The target is the transposase of transposon Tn916 from Bacteroidota, or possibly one domain of it.

Target sequence: MNYVQEHFTFRNLGVYICLSAGMRIGEVCALTWEDIDTDNGIISVNRTIQRIYVIEDGTRRTELILDTPKTKNSIREIPISKDLLRILKPFKKIVNPTFFVLTNDAKPTEPRTYRSYYKNLMKELKMPELKFHGLRHSFATRCIESNCDYKTVSVLLGHSNISTTLNLYVHPNMEQKKKAIEQMFKALR

Its site combines a partly hydrophobic helical surface, bordered by basic side chains, with a neighbouring loop. The binder is a three-helix miniprotein of 67 residues.

Starting binder: MTVMEMQFSLFRSLLVEIARGDRRAAIAKADEVIRILYAYEDETRGDERRLARELAEESERLRRELA

Here is the predicted structure of the unmutated complex.
Amino acid sequence: MNYVQEHFTFRNLGVYICLSAGMRIGEVCALTWEDIDTDNGIISVNRTIQRIYVIEDGTRRTELILDTPKTKNSIREIPISKDLLRILKPFKKIVNPTFFVLTNDAKPTEPRTYRSYYKNLMKELKMPELKFHGLRHSFATRCIESNCDYKTVSVLLGHSNISTTLNLYVHPNMEQKKKAIEQMFKALR
Amino acid sequence: MTVMEMQFSLFRSLLVEIARGDRRAAIAKADEVIRILYAYEDETRGDERRLARELAEESERLRRELA
Repeated sequence: MNYVQEHFTFRNLGVYICLSAGMRIGEVCALTWEDIDTDNGIISVNRTIQRIYVIEDGTRRTELILDTPKTKNSIREIPISKDLLRILKPFKKIVNPTFFVLTNDAKPTEPRTYRSYYKNLMKELKMPELKFHGLRHSFATRCIESNCDYKTVSVLLGHSNISTTLNLYVHPNMEQKKKAIEQMFKALR
Repeated sequence: MTVMEMQFSLFRSLLVEIARGDRRAAIAKADEVIRILYAYEDETRGDERRLARELAEESERLRRELA
């Protein structure tokens, strides 16, 4: 049996959330259940988890921090889709609101560990070239294809200006543009 | 992803944990899955509600066999 029959894990739920909300990996790792408001249909992005380099006396080590996003535009509220809302409502009734979503536990998973989990999941799904940052790009693409303007996409992604959104989406190399156009024409035939 | 697909995914996670052979972990997974499936039953109607109830009852049966 070579396909992965998808079985529930909280980490897999995190992938669905990222597809629907375009969150950065550190942001989804920092997401707690209280950040998800199923009554108003909103995810609040308030924190991020990242590993930083600390340089002391010429030596370099890393340290994991849980922190607010560096810019005010990175603090944001993202609407939950109707489909995702129906998935999340039952969980909200039974989970501890202070727990991290990806672990359903008081302790988070760090972004490097989650990226490795995602990579292995994509290999099992036979999609090994789909990198984690591709989820955020996919979200932006789907927003634009649904007639969402670039300013709104920039706000949902937490970019400080529209140029950053344009660089992530609108400046693919020419080969990527050709592939996208070819795929669109094939889908239309 | 549909609600029914999530309900099946929850049930499959219990089967996977049972197959791993750690009885205590399988019981803990069953308790988790049962609680979530009853929450789905409470939040759904029609076929979705019926499936949640059926999967919860089957998960309870499996839990009893593990105990």

Binder helix 1 lies against Glu6, His7 and Phe8 of the target loop, while helix 2 covers target Ile87, Pro90, Phe91 and Ile94. All structures and outcomes here are model predictions rather than experimental results. Each candidate mutates the incumbent, the best binder so far.

## Candidate 1

The first mutations are p.Ser9Asn, p.Ala39Tyr and p.Tyr40Trp. In helix 1, Ser9 hydrogen-bonds to the backbone of target Glu6 and Phe8. In helix 2, Ala39 touches target Pro90, and Tyr40 rests on target Pro90 and Phe91 while hydrogen-bonding to the Ile87 backbone. Predicted binding is sharply reduced. No reliable pose emerges, perhaps because the larger side chains crowd the interface.

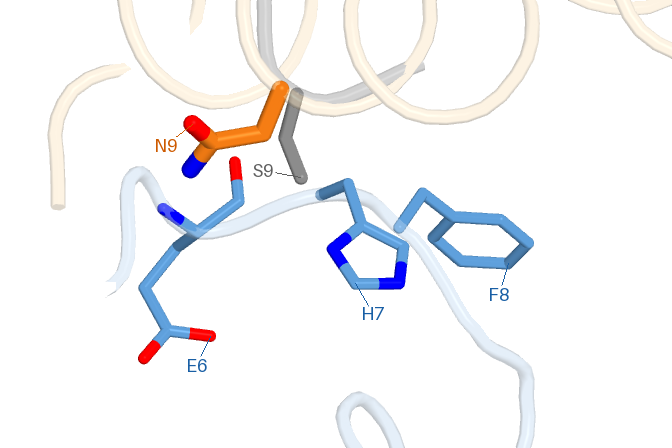
p.Ser9Asn overlaid on the incumbent's pose, with the old side chain gray, the new one orange, and target Glu6, His7 and Phe8 blue. Throughout, dashed lines are the polar contacts of just the one model drawn; a bond that most other predictions lack is treated as absent in the text.

## Candidate 2

Helix 2 takes p.Arg35Leu, p.Ile36Ala and p.Tyr40Trp. Arg35 hydrogen-bonds to the backbone of target Ile94, and Ile36 sits against target Phe91 and Ile94. The set is predicted to weaken binding greatly, and the binder's placement becomes uncertain. Alanine may leave a hydrophobic gap, or tryptophan may fit badly.

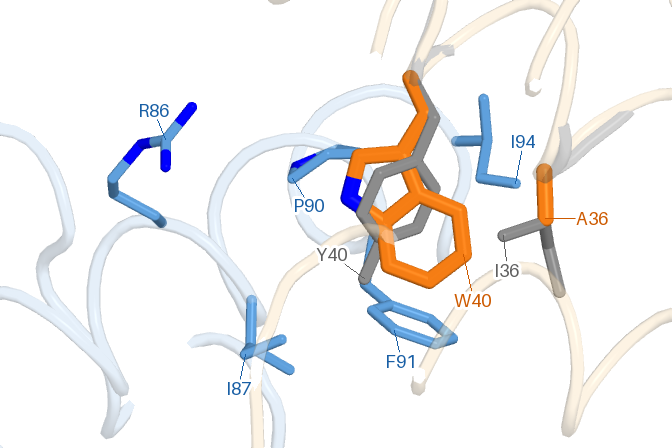
p.Tyr40Trp and p.Ile36Ala in the incumbent's pose, near target Pro90, Phe91 and Ile94.

## Candidate 3

Next come p.Met6Tyr, p.Arg35Tyr and p.Glu43Trp. Met6 in helix 1 contacts target Phe8 and Ile87, while Glu43 in helix 2 forms a salt bridge with target Lys93. Predicted binding falls steeply, with no dependable pose. Both the added aromatic bulk and the lost acidic charge could contribute.

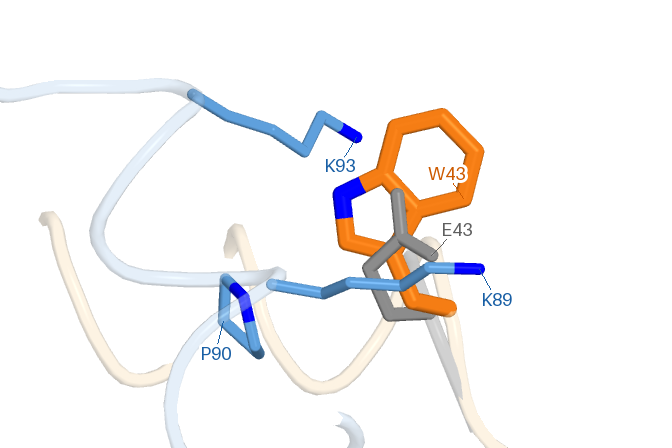
p.Glu43Trp overlaid beside target Lys89, Pro90 and Lys93.

## Candidate 4

Here p.Tyr40Pro replaces the ring over target Pro90, and p.Glu48Asp shortens the helix 3 side chain that pairs with target Arg86. Predicted binding is much reduced. The complex is poorly defined, but proline is a plausible cause, since it lacks the amide hydrogen that a helix normally uses.

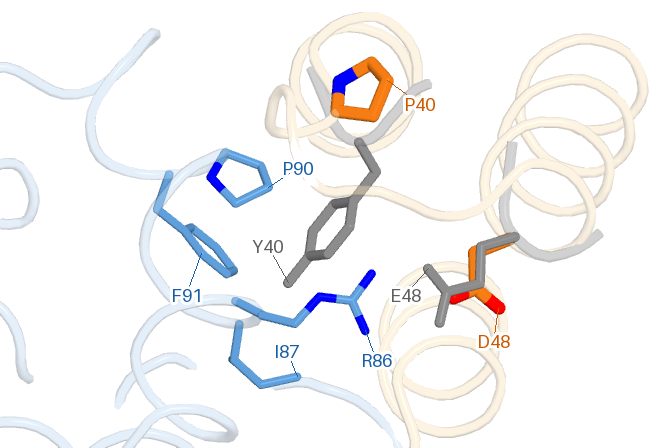
p.Tyr40Pro and p.Glu48Asp superimposed near target Arg86, Pro90 and Phe91.

## Candidate 5

This candidate combines p.Arg12Pro, p.Ser13Asn and p.Glu32Tyr. Arg12 hydrogen-bonds to the target Glu6 backbone, Ser13 touches target His7 and Phe8, and Glu32 in helix 2 meets target Phe10. A large loss of predicted binding follows, without a trustworthy pose. Proline may distort helix 1 just where it meets the loop.

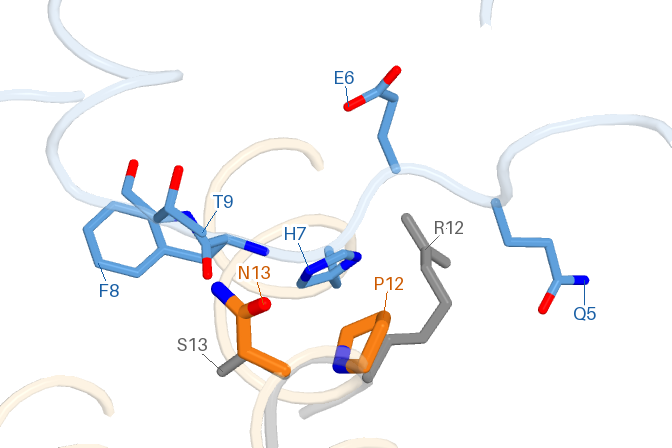
p.Arg12Pro and p.Ser13Asn overlaid along target Glu6, His7 and Phe8.

## Candidate 6

Two helix 1 neighbours of target Phe8 change through p.Met6Val and p.Leu10Phe, together with p.Tyr40Met over target Pro90. These are predicted to weaken binding substantially. The new contacts are uncertain, but all three replacements are hydrophobic, which suggests that shape matters as well.

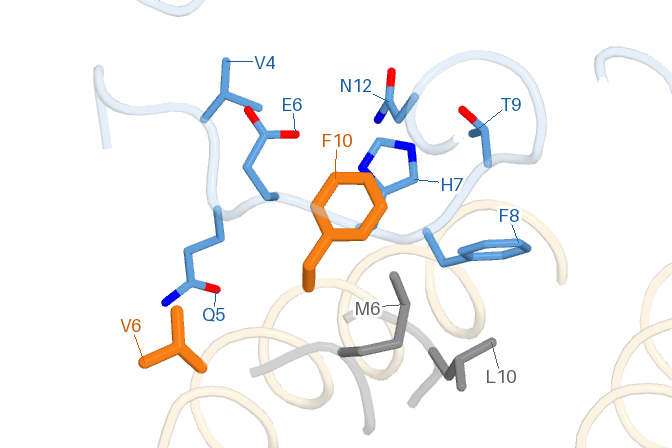
p.Leu10Phe and p.Met6Val in the incumbent's pose, by target His7, Phe8 and Thr9.

## Candidate 7

The mutations p.Met6Leu and p.Ser13Thr both alter residues touching target Phe8. Predicted binding is reduced, though less severely than in the earlier candidates. No clear pose results. Both mutations introduce branching, which the space around the target loop may accommodate poorly.

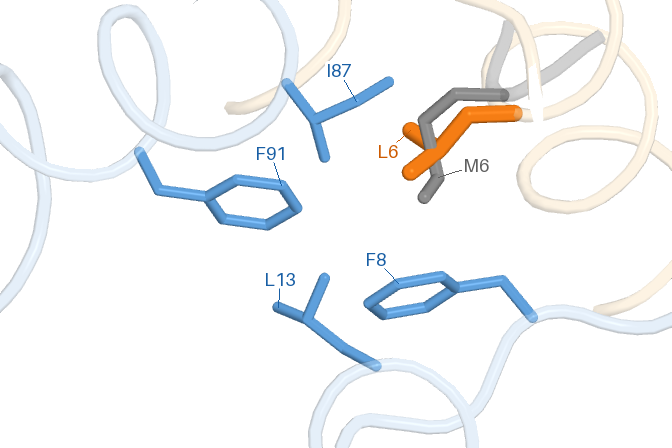
p.Met6Leu among target Phe8, Leu13, Ile87 and Phe91.

## Candidate 8

With p.Ser9Phe, p.Ile36Tyr and p.Ala39Tyr, rings replace the residues facing the target loop, target Phe91 and target Pro90, respectively. Predicted binding drops heavily, and the binder cannot be placed reliably. Phenylalanine lacks serine's hydrogen-bonding hydroxyl, and any of the rings might hold the surfaces apart.

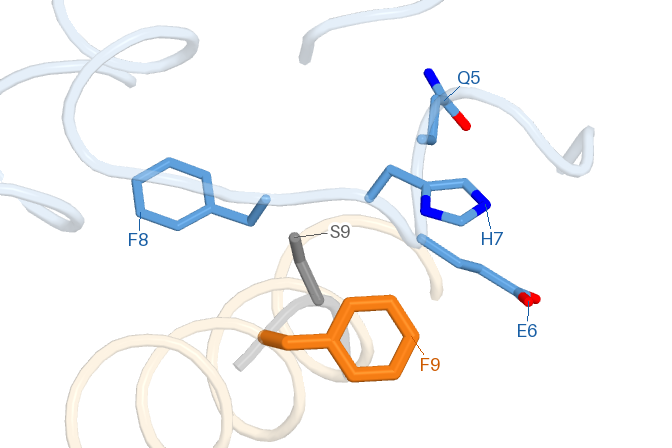
p.Ser9Phe beside target Gln5, Glu6, His7 and Phe8.

## Candidate 9

Now p.Val3Phe changes a helix 1 contact with target Arg86, p.Tyr40Phe removes the hydroxyl near target Ile87, and p.Glu43Asn neutralizes a partner of target Lys93. Predicted binding is greatly reduced, leaving the pose in doubt. Crowding at position 3 or the lost salt bridge could be responsible, but the effects cannot be separated.

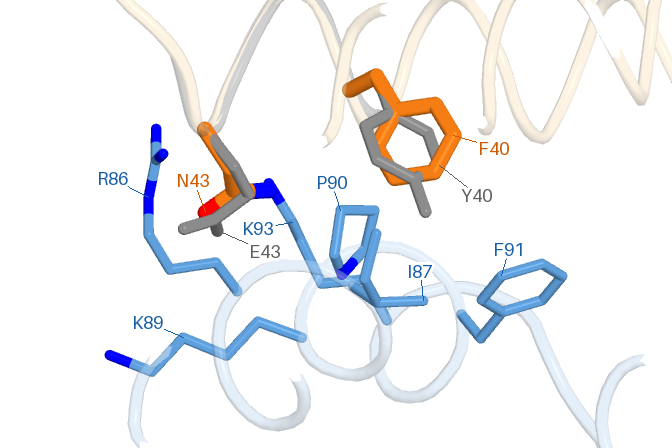
p.Tyr40Phe and p.Glu43Asn overlaid near target Ile87, Pro90, Phe91 and Lys93.

## Candidate 10

In helix 2, p.Arg35Leu and p.Tyr40Leu replace the residues that hydrogen-bond to the backbone of target Ile94 and Ile87. The pair is predicted to weaken binding markedly. There is no convincing pose, though leucine may cover target Pro90 and Phe91 less well than a ring. The starting design remains the incumbent.

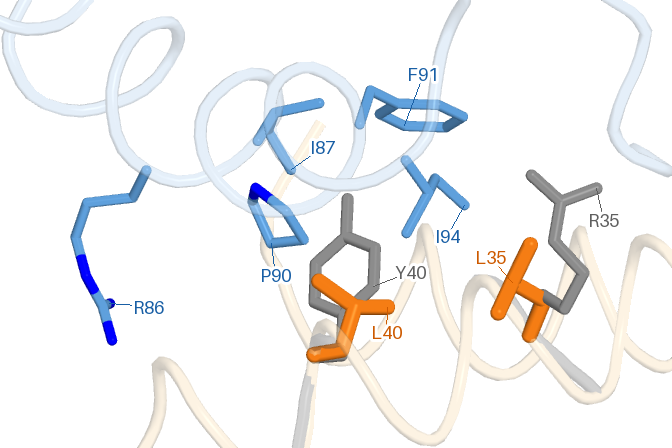
p.Tyr40Leu and p.Arg35Leu superimposed by target Pro90, Phe91 and Ile94.

## Candidate 11

This set is p.Met6Leu, p.Tyr40Gly and p.Glu48Tyr, at contacts with target Phe8, Pro90 and Arg86, respectively. Predicted binding is far weaker, and the arrangement is unresolved. Glycine offers no side chain for packing and tends to loosen helices, while tyrosine cannot keep the salt bridge, so either may contribute.

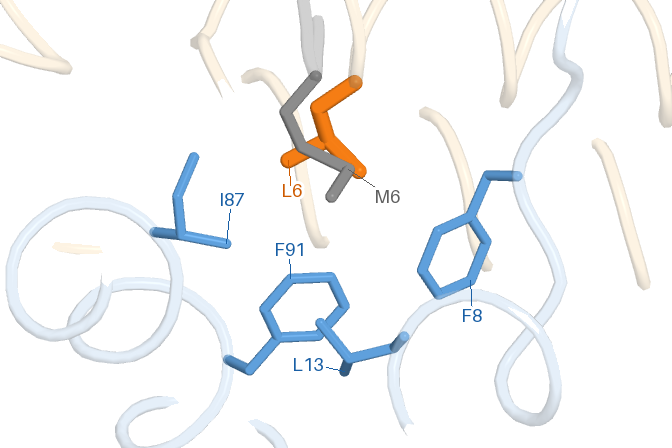
p.Met6Leu in the incumbent's pose, with target Phe8, Leu13, Ile87 and Phe91.

## Candidate 12

The mutations p.Arg35Leu and p.Tyr40Phe revisit the hydrogen-bonding partners of target Ile94 and Ile87. Predicted binding is greatly improved, and this becomes the incumbent.

Leu35 lies against target Ile94, and Phe40 keeps the contacts with target Pro90 and Phe91. Both hydrogen bonds disappear, as does the packing of Glu32 against target Phe10. Nonpolar side chains may suit this patch because they cost less to strip of water. Candidate 10 differs only at position 40, so phenylalanine is clearly favored over leucine there, probably for its flat face against proline. Neither mutation earns the credit alone, and both also occur in candidates with reduced predicted binding.

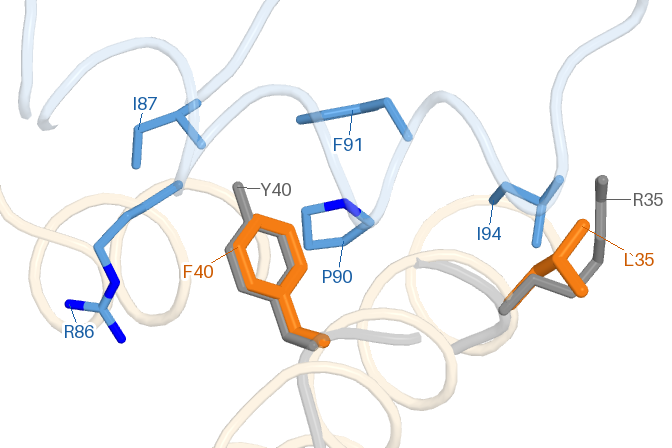
p.Tyr40Phe and p.Arg35Leu with target Ile87, Pro90, Phe91 and Ile94.

## Candidate 13

A single mutation, p.Ser13Met, lengthens the side chain against target His7 and Phe8. Predicted binding is sharply reduced, and a well-defined pose is lost. Space here is probably tight, which also fits the candidates carrying asparagine or threonine at this position.

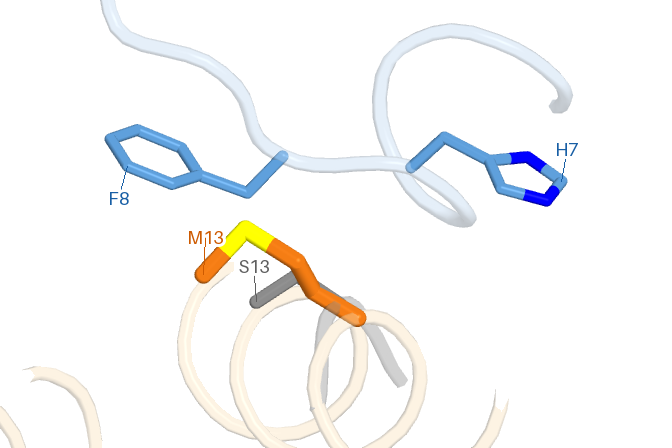
p.Ser13Met next to target His7 and Phe8.

## Candidate 14

Here p.Leu35Phe, p.Phe40His and p.Glu48Asp change the contacts with target Ile94, Pro90 and Arg86, respectively. Together they are predicted to weaken binding severely, with no credible placement. Histidine may be too polar for the patch, phenylalanine too bulky at 35, or aspartate too short for the salt bridge.

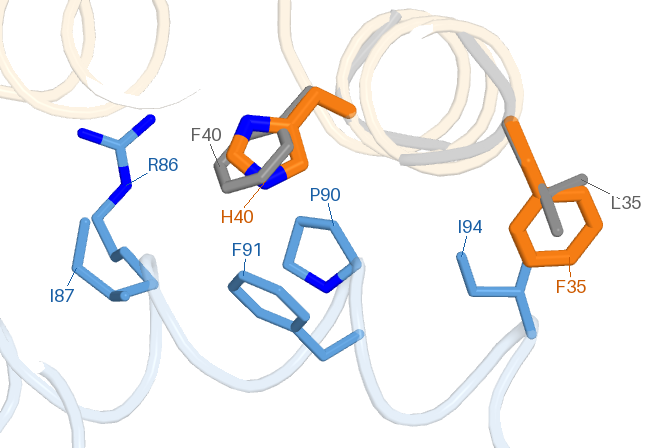
p.Phe40His and p.Leu35Phe overlaid near target Pro90, Phe91 and Ile94.

## Candidate 15

The mutation p.Ala19Glu puts a charge at a helix 1 position that has no persistent target contact. Predicted binding is improved, and the mutation joins the incumbent. Glu19 makes no lasting contact either, so the interface does not explain the gain.

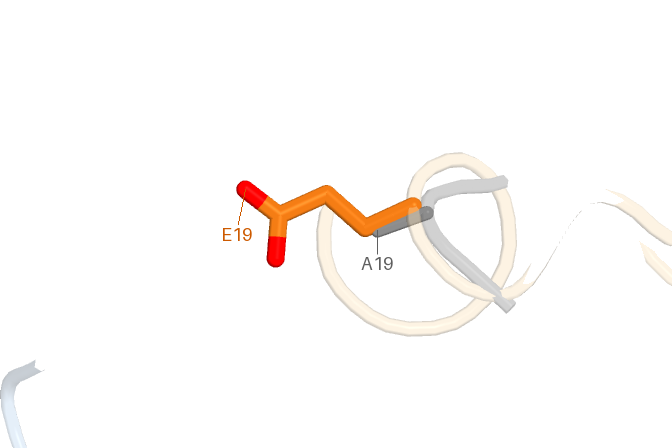
p.Ala19Glu, with no target residue near enough to draw.

## Candidate 16

Helix 1 receives p.Met4Ala and p.Phe8Arg (the binder's own Phe8), and helix 3 receives p.Glu54Arg. None of the old residues consistently touches the target. Predicted binding is much reduced, so the incumbent stays.

The new residues also stay off the interface. However, Arg12 loses its hydrogen bond to target Glu6, Phe40 loses a contact the incumbent makes with target Ile87, and binder Met1 reaches target Leu188 and Arg189. The binder may have shifted through an indirect effect.

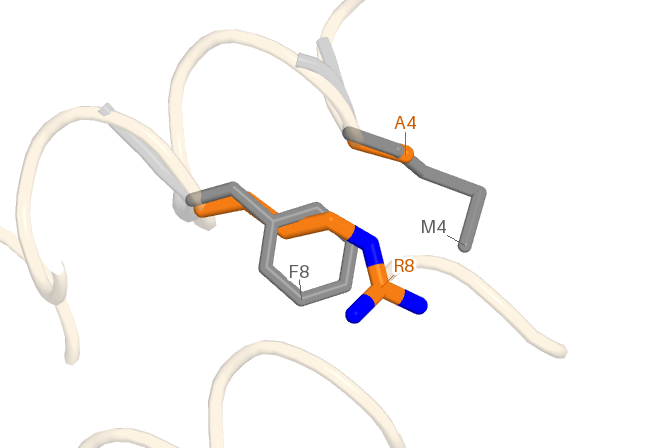
p.Phe8Arg and p.Met4Ala, with no target residue close enough to show.

## Candidate 17

This time p.Phe8Arg comes with p.Lys29Arg in helix 2 and p.Arg45Glu in a loop, again at positions without steady target contacts. The combination is predicted to strengthen binding and becomes the incumbent. Arg29 only grazes target Phe8 and the others make no stable contact, leaving the gain largely unexplained. Binder Arg8 is evidently tolerated in this setting.

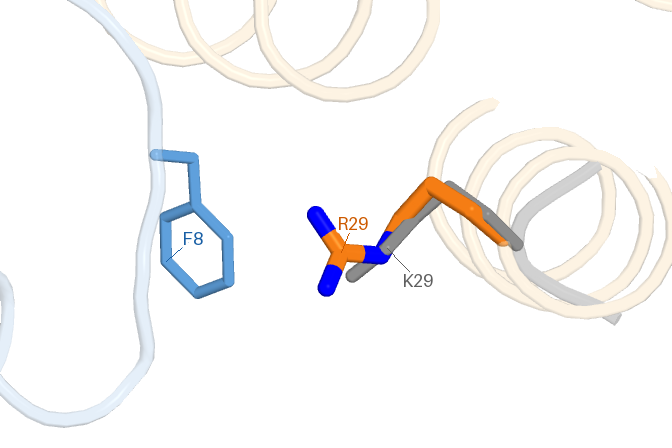
p.Lys29Arg near target Phe8.

## Candidate 18

The mutations are p.Glu32Phe and p.Phe40Trp. Glu32 just brushes target Phe10 and Asn104, while Phe40 covers target Ile87, Pro90 and Phe91. Predicted binding is greatly reduced, and neither mutation is kept.

Phe32 meets target Phe10 and Phe91, and Trp40 retains its predecessor's partners. Yet Asp42 loses its salt bridge to target Lys93, and Glu43 leaves target Pro90. The larger rings may lift that end of helix 2.

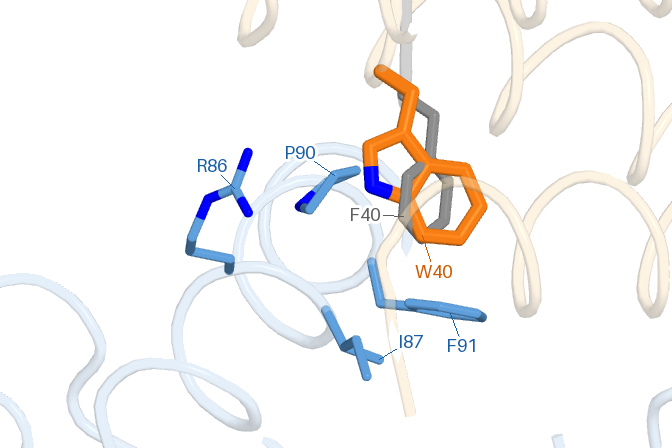
p.Phe40Trp with target Arg86, Ile87, Pro90 and Phe91.

## What the target wants

Candidate 17 is the best overall, with predicted binding greatly improved over the start and a confidently modelled interface. It carries p.Phe8Arg, p.Ala19Glu, p.Lys29Arg, p.Arg35Leu, p.Tyr40Phe and p.Arg45Glu.

Final binder: MTVMEMQRSLFRSLLVEIERGDRRAAIARADEVILILYAFEDETEGDERRLARELAEESERLRRELA

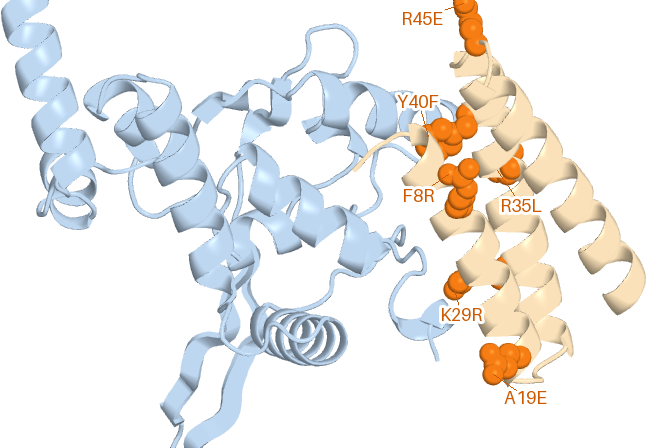
The final complex, with the target pale blue, the binder pale orange and side chains that differ from the start as orange spheres.

The predictions favor a closely fitted nonpolar face on helix 2, with Leu35, Ile36, Ala39 and Phe40 covering target Ile87, Pro90, Phe91 and Ile94. Leu35 and Phe40 together give the largest gain. Leucine does not substitute at 40, and every candidate with tryptophan, histidine, methionine, glycine or proline there fares poorly, although always alongside other mutations.

On helix 1, they favor small residues against the target loop: Ser9 for hydrogen bonds to its backbone, and Ser13 beside target His7 and Phe8. Around these, Met6 and Leu10 contact target Phe8, Arg12 bonds to the target Glu6 backbone, and Leu15 and Val16 meet target Tyr3. At the rim, the preferred designs keep Asp42 and Glu43 opposite target Lys93 and Glu48 opposite target Arg86, though no candidate tests these salt bridges alone.

The predictions argue against enlarging Ser13 and, less directly, against helical prolines, loss of the rim acids and loading the interface with extra rings. Positions outside the interface also deserve attention, since they move predicted binding in both directions.